# A nanobody against an archaeal DUF192 protein

The starting design was a nanobody modelled against a DUF192 domain-containing protein from unclassified Candidatus Hadarchaeia.

Target sequence, possibly one domain of the protein: MRLVNLTTGKLLASEVELADTFWRRFRGLMLRGKFQQGKALLFKFPKPGRRSVHMWFVRFSIDLVYLDSSFRVVELRAQLKPWRFYRPRATVSYLIELPAGTISRVRVEVGHEISLEGKR

Starting nanobody: QVQLVESGGGLVQAGGSLRLSCAASGFTISNYGSAWYRQAPGKEREWVAAITPSLGLTRYADSVKGRFTISRDNAKNTVYLQMNSLKPEDTAVYYCNVLDVSNRVNGKNYWGQGTQVTVSA

Here is the predicted structure of the unmutated complex.
């Protein structure tokens, strides 16, 4: 599975992990040594809401891309550091967690439309 | 009812010390991660210090390392921030934050109403 920015044609991630079941156990990025370039964690929420993220026990910075129900970027947070907490201003239906620097490298902006493609 | 009440703020001269308290009611604070944040006028809220559930491991922002100490008294259900060698740059409203670290995304999260710390030159 890949995450593609349909607005710009740029690839956000080539390897996407769905975090729906896994996150009920909070095991995601915690205690990992690294978050490899080209990877993403994708969260789908049952209801729109302001979906906070904490970085306790995460050893590296990450980028956050928040999406509405139409998979459109509504909020961005670059370089969320270990031990920090972020609560978005926007109501969201999805969250993509990416290696730090991905937003800048591929120039993700609010309003861009994202697509989840493939089943590899 | 879940409540967090900060206290211990005030006016202090540079070089002085203050101890902030965050008293919890309605839940057992040691089951949660606890943190202090601060917000100066016109700035975003910034993280200051954290203490983990149970084991009580601590972490600090670089700007306060060696000057501030976070601690927890489980018997009093209270988290503290000992602030030493205070600088005018430490002037802010200090907030206690308690969160369920077991849920990294969209976990339970509680905030106190804040206590003002003012450090005069």
């Amino acid at each position: 599975m890949r995450l593609v920015n349909l607005t710009t044609g740029k690839l956000l991630a080539s390897e996407v992990e769905l975090a729906d079941t896994f996150w009920r156990r909070f095991r995601g990025l915690m205690l990992r040594g690294k978050f490899q370039q080209g990877k993403a964690l994708l969260f789908k929420f049952p209801k729109p809401g302001r979906r906070s993220v904490h970085m306790w026990f995460v050893r590296f910075s990450i980028d956050l891309v928040y999406l509405d129900s139409s998979f459109r970027v509504v909020e961005l947070r670059a370089q969320l550091k270990p031990w920090r907490f972020y609560r978005p201003r926007a109501t969201v239906s999805y969250l993509i967690e990416l290696p730090a620097g991905t937003i800048s490298r591929v120039r993700v902006e609010v309003g861009h439309e994202i697509s989840l493609e493939g089943k590899r | 009812q879940v409540q967090l009440v900060e206290s211990g703020g005030g006016l202090v001269q540079a070089g002085g010390s203050l101890r902030l308290s965050c008293a919890a009611s309605g839940f057992t604070i040691s089951n949660y991660g606890s943190a202090w944040y601060r917000q100066a006028p016109g700035k975003e809220r910034e993280w200051v210090a954290a203490i983990t559930p149970s084991l009580g491991l601590t972490r600090y922002a670089d700007s306060v390392k060696g000057r501030f100490t976070i601690s927890r008294d489980n018997a009093k259900n209270t988290v503290y921030l000992q602030m030493n060698s205070l600088k005018p740059e430490d002037t802010a409203v200090y907030y206690c934050n308690v969160l369920d670290v077991s849920n990294r995304v969209n976990g339970k999260n509680y905030w106190g109403q804040g206590t003002q710390v003012t450090v005069s030159a």

Numbering runs sequentially along each chain, not by an antibody scheme, and residues belong to the nanobody unless marked as the target's. CDR3 lay along target S52 and H54, with R104 forming a salt bridge to target E97 and V105 resting on target F43, F45 and L95. CDR2 and framework W47 covered an aromatic patch around target W56, F57 and W83.

All structures and effects here were computed, and none was confirmed by experiment. Each step was compared with the parent sequence, the best design up to that point.

## CDR3 and the strand surface

Step 1 combined V101M and R104I, and the predicted effect was negative. V101 had packed on target W56 and F57, while R104 had bonded to target H54 and E97. Isoleucine cannot form a salt bridge, which may have mattered, but the variant had no reliable placement to inspect.

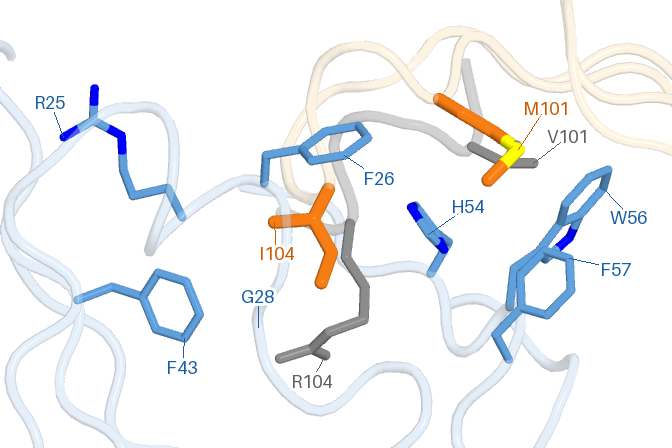
R104I and V101M near target H54, W56 and F57, with old side chains gray, new ones orange and target residues blue. The close-ups each come from a single predicted structure, whose polar contacts are dashed; a bond that most other predictions lack is treated as absent in the text.

In step 2, N103R with V105F was predicted to be strongly beneficial. N103 had only grazed target F26 and H54, whereas R103 made a backbone hydrogen bond to the histidine. F105 kept valine's contacts with target F43, F45 and L95 and also reached target V53, suggesting that the ring filled this hydrophobic site better. Elsewhere, framework E44 gained a salt bridge to target R84. The two replacements shared the credit and entered the parent sequence.

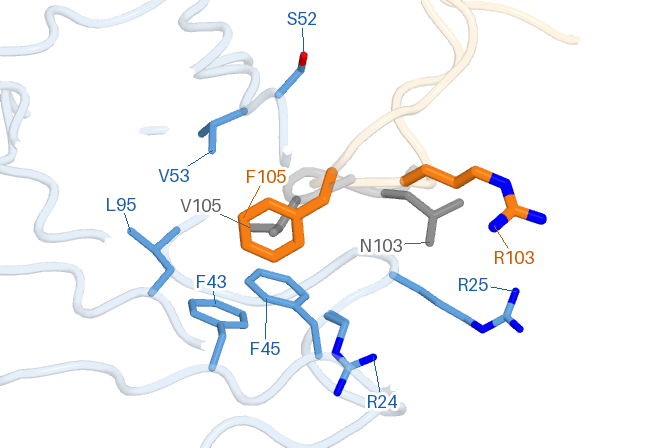
V105F and N103R with target F43, F45, V53 and L95.

Step 3, F105W with N106Y, scored below the new parent sequence. Tryptophan still met target F43 and F45 but traded target V53 and L95 for target R25, as though too large to sit as deeply. N106 had hydrogen-bonded to the backbone of target R50 and S52; tyrosine merely brushed the serine.

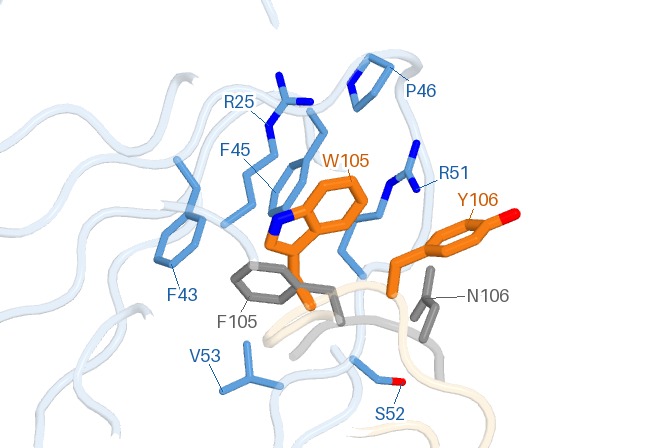
F105W and N106Y with target F43, F45, R51 and S52.

Step 4 paired G33K with F105L and was predicted to impair binding severely. No dependable pose emerged. Lysine added bulk and charge where CDR1 had skimmed target W56, and leucine removed the ring from the hydrophobic site. Either could have been responsible.

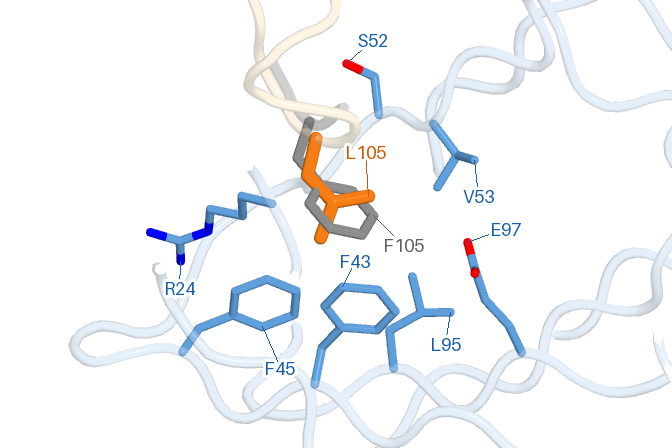
F105L with target F43, F45, V53 and L95.

## The aromatic patch and the loops around it

N97I and V101E, in step 5, were expected to reduce affinity greatly. N97 had lain at the edge of target W56 and F85, and V101 against target W56 and F57. The complex could not be placed with confidence, though a carboxylate would plausibly be costly to bury against those rings.

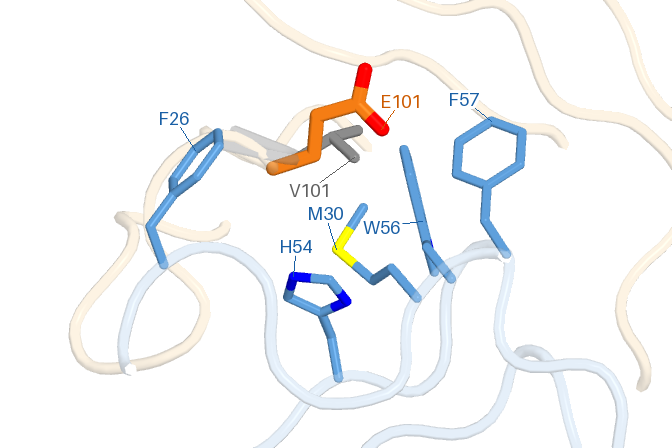
V101E beside target H54, W56 and F57.

Step 6 introduced S34P and T52G, with a negative predicted effect. Position 34 stayed marginal to target W56. Glycine, having no side chain, gave up threonine's packing on target F57. P53 picked up that ring, but the E44 salt bridge was lost, suggesting a wider shift in the fit.

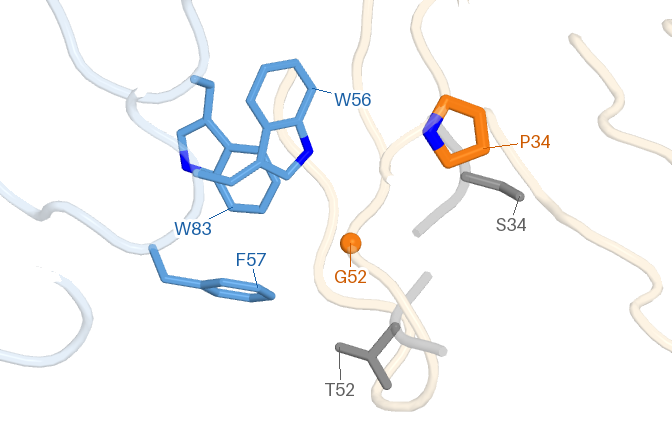
T52G and S34P near target W56, F57 and W83.

For step 7, L99F with F105D, the predicted effect was strongly negative, and the pose was unresolved. L99 had fitted against target H54, W56 and F85, where a ring may have been too bulky. Aspartate placed a charge at the position that had occupied the hydrophobic site.

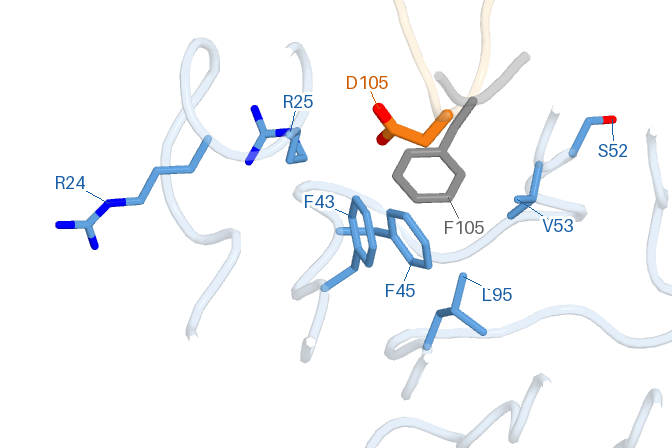
F105D with target F43, F45, V53 and L95.

Step 8, R103V with R104L, was predicted to impair binding. V103 lost the backbone hydrogen bond to target H54. L104 left target H54 and E97 and packed instead on target T21, F22, R25 and F43. The new packing apparently did not repay the lost polar bonds.

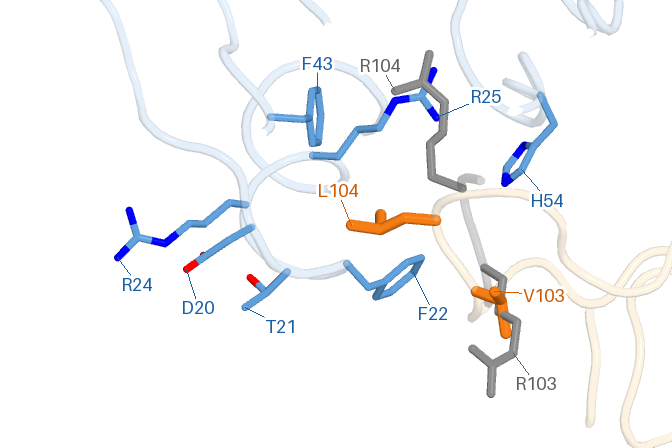
R104L and R103V with target T21, F22, R25, F43 and H54.

L99P and F105V, in step 9, scored far below the parent sequence and gave no trustworthy pose. Valine undid part of step 2, but the starting design had docked with it. Proline may therefore have added damage by constraining the backbone and removing leucine's packing on target H54, W56 and F85.

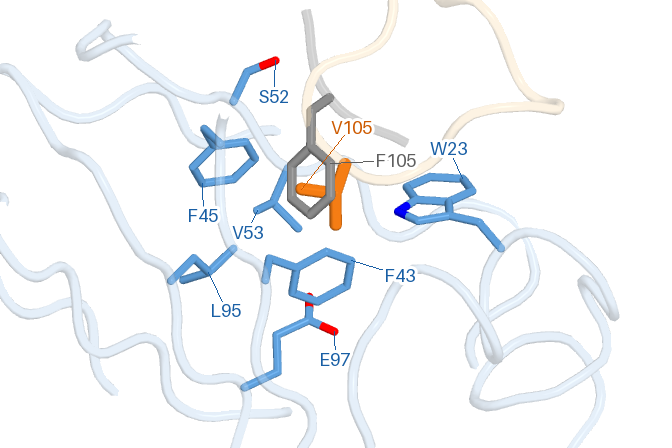
F105V with target F43, F45, V53 and L95.

## CDR1 and the rim of the interface

Step 10 combined S34N and N109E and was predicted to be neutral. Position 34 still only grazed target W56. E109 kept asparagine's packing on target F85 and added a salt bridge to target R87, while Y37 lost contacts with target W83 and F85. Such losses may have offset the ion pair, or water may have screened it. The parent sequence was retained.

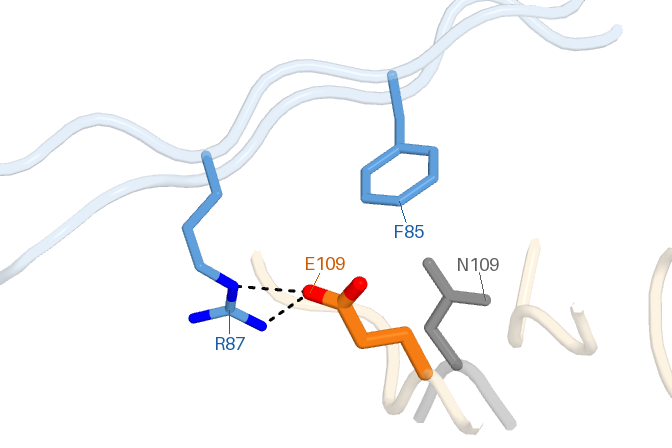
N109E with target F85 and R87.

In step 11, G33E with I51R was predicted to be highly deleterious. Both original residues had been in slight contact with target W56. Long, charged side chains may have crowded that ring or disturbed the nanobody's own fold, but the placement was too uncertain to tell.

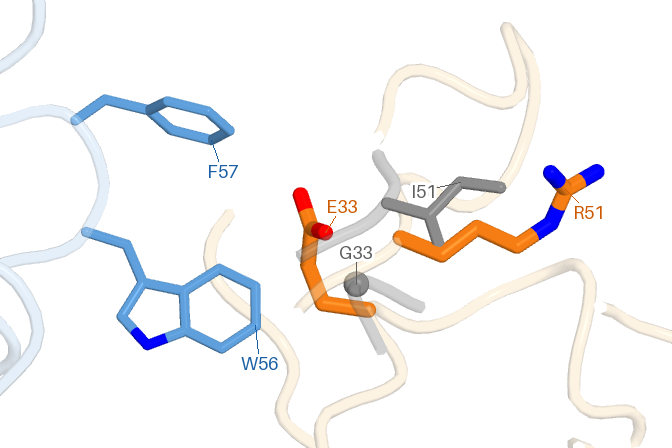
G33E and I51R near target W56 and F57.

G33R and F105H, in step 12, were expected to reduce affinity sharply, again without a credible pose. Histidine kept a ring at 105, but a more polar one, probably less suited to target F43 and F45. Arginine, like lysine and glutamate before it, may not have fitted where glycine had sat.

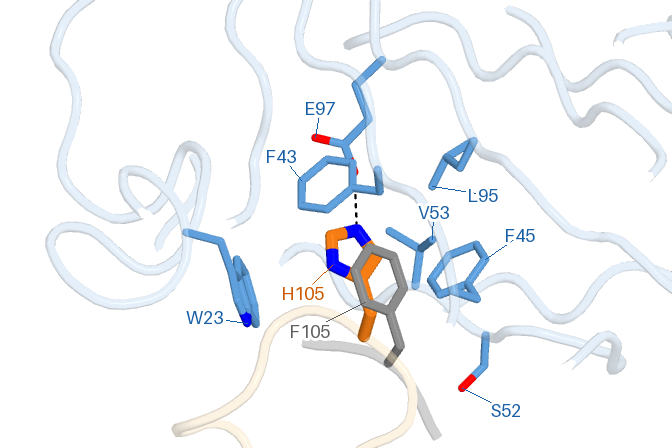
F105H with target F43, F45, V53 and L95.

## The contacts around target H54 and F57

Step 13, V101H with R103W, had a large negative predicted effect. Both positions kept their backbone hydrogen bonds to target H54, and H101 packed on target W56 and F57 as valine had. Only the packing of A50 on target W56 disappeared, so the contacts did not explain so large a drop.

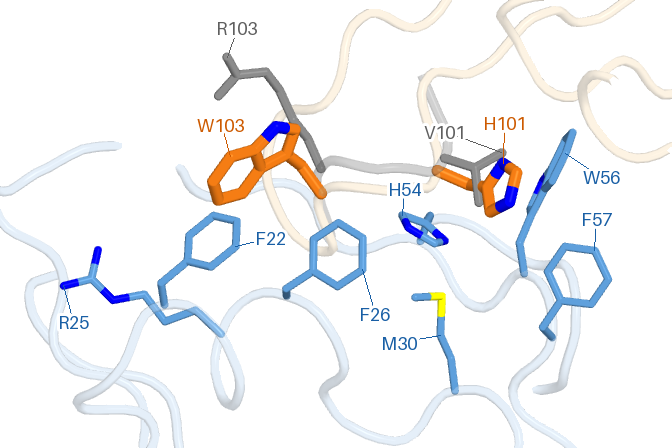
V101H and R103W with target F26, H54, W56 and F57.

Step 14 brought T52V and G107A, which were predicted to improve binding. Valine packed on target F57 as threonine had, with a methyl replacing the hydroxyl, plausibly a better match for the ring. A107 brushed target H54, where glycine had made no steady contact. L57 and R59 of CDR2 also gained packing on target F57, and L57 on target L31, although V101 lost its hydrogen bond and its contact with target F57. Neither replacement was tested alone, and both joined the parent sequence.

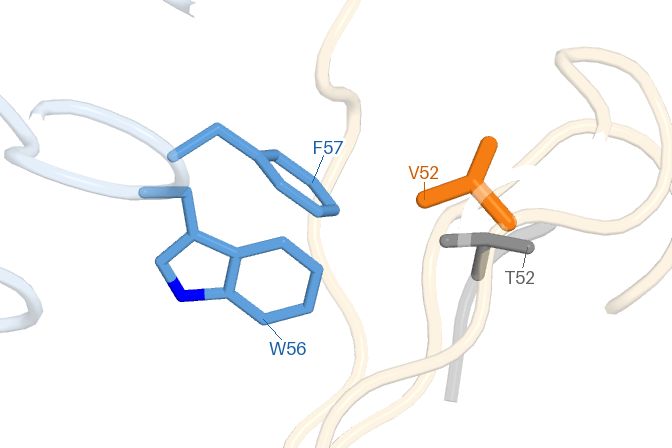
T52V beside target W56 and F57.

R104K and N106H, in step 15, scored below this parent sequence. Lysine preserved the salt bridge to target E97 but lost the hydrogen bond to the target H54 backbone, and packed on target F43 instead of V53. Histidine bonded to target R50 and R51 but lost asparagine's bonds to target S52. Keeping the charge was apparently not enough once these backbone bonds were gone.

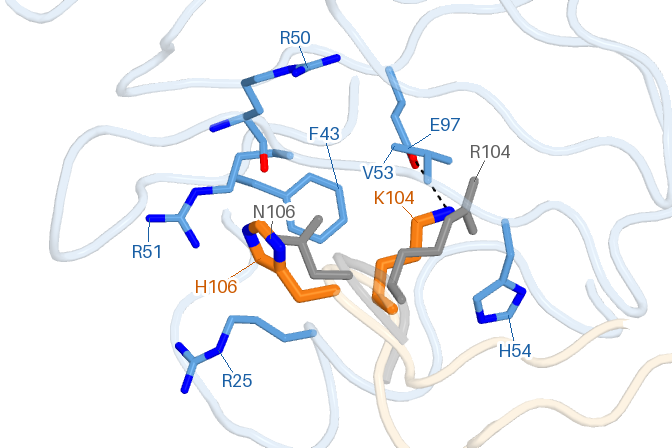
R104K and N106H with target R50, R51, H54 and E97.

Step 16, L99I with R104Q, was predicted to be very deleterious and yielded no convincing pose. Glutamine could not form the salt bridge to target E97, and isoleucine's branch near the backbone may have spoiled the fit against target H54, W56 and F85.

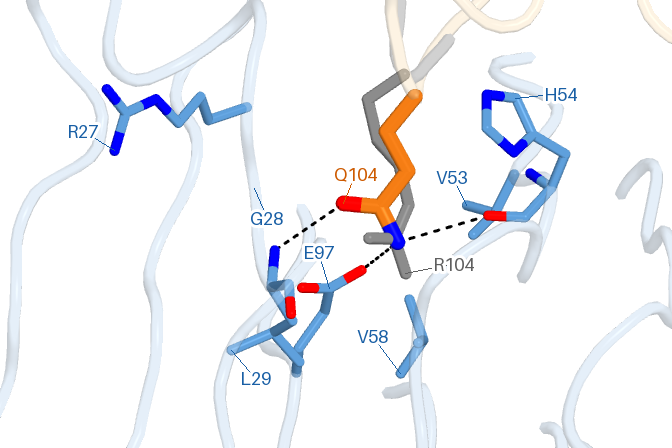
R104Q with target V53, H54 and E97.

In step 17, V52I with N106G was expected to reduce affinity. Isoleucine still packed on target F57. Glycine kept the backbone-to-backbone bond with target S52 but lost the side-chain bonds to the backbone of target R50 and S52, the more visible explanation.

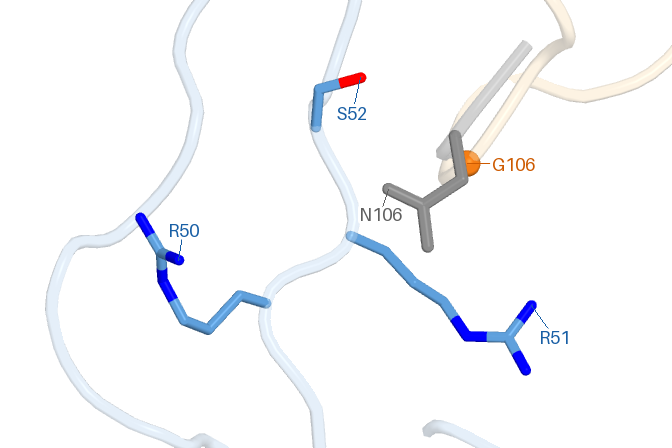
N106G with target R50, R51 and S52.

Step 18 paired A50S with F105L and scored far below the parent sequence. Serine kept alanine's packing on target W83 and added target W56. Leucine touched the same residues as phenylalanine, though perhaps less snugly. L57 and R59 lost the packing gained in step 14, so the cost may have spread across the interface.

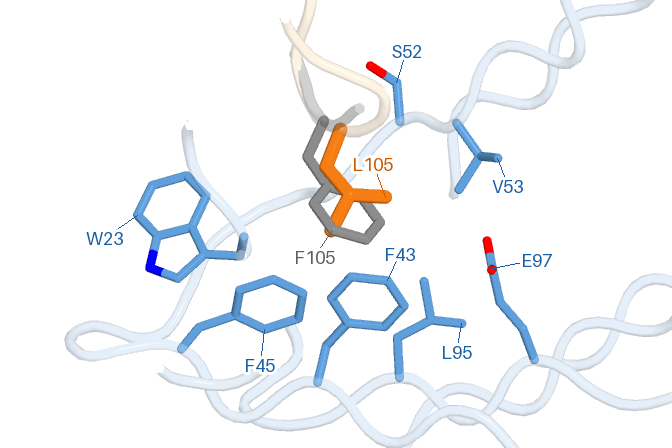
F105L with target F43, F45, V53 and L95.

## What the target wants from a binder

The best design came from step 14 and carried T52V, N103R, V105F and G107A. It scored far above the start, and its predicted interface was moderately confident.

Final nanobody: QVQLVESGGGLVQAGGSLRLSCAASGFTISNYGSAWYRQAPGKEREWVAAIVPSLGLTRYADSVKGRFTISRDNAKNTVYLQMNSLKPEDTAVYYCNVLDVSRRFNAKNYWGQGTQVTVSA

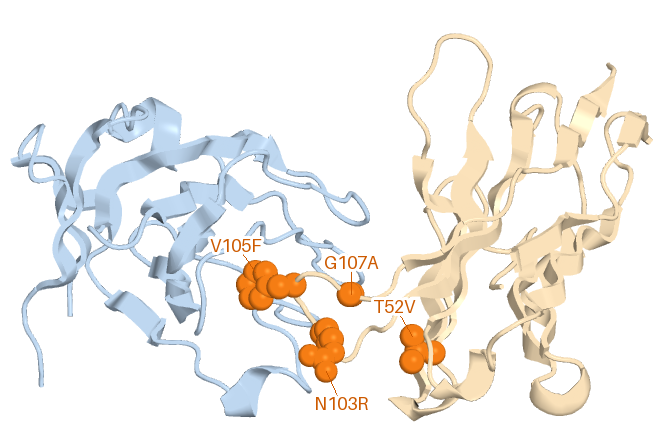
The final complex, with the target pale blue, the nanobody pale orange and side chains that differ from the start as orange spheres.

Because replacements came in pairs, each single-position preference is an inference. The predictions favored a CDR3 that combined hydrophobic packing with backbone recognition: phenylalanine at 105 against target F43, F45, V53 and L95, arginine at 104 linking target E97 and the H54 backbone, and asparagine at 106 bonding to the backbone of target R50 and S52. Arginine was also preferred at 103, for less evident reasons.

On the aromatic patch, the predictions favored modest nonpolar side chains, namely L99, V101, V52 and A50, supported by L57, Y37 and W47, with framework E44 paired to target R84. They disfavored designs with long, charged residues at 33, larger or charged residues at 101, smaller, bulkier or polar residues at 105, or lost side-chain hydrogen bonds at 104 and 106. An extra salt bridge at the rim came with no predicted gain.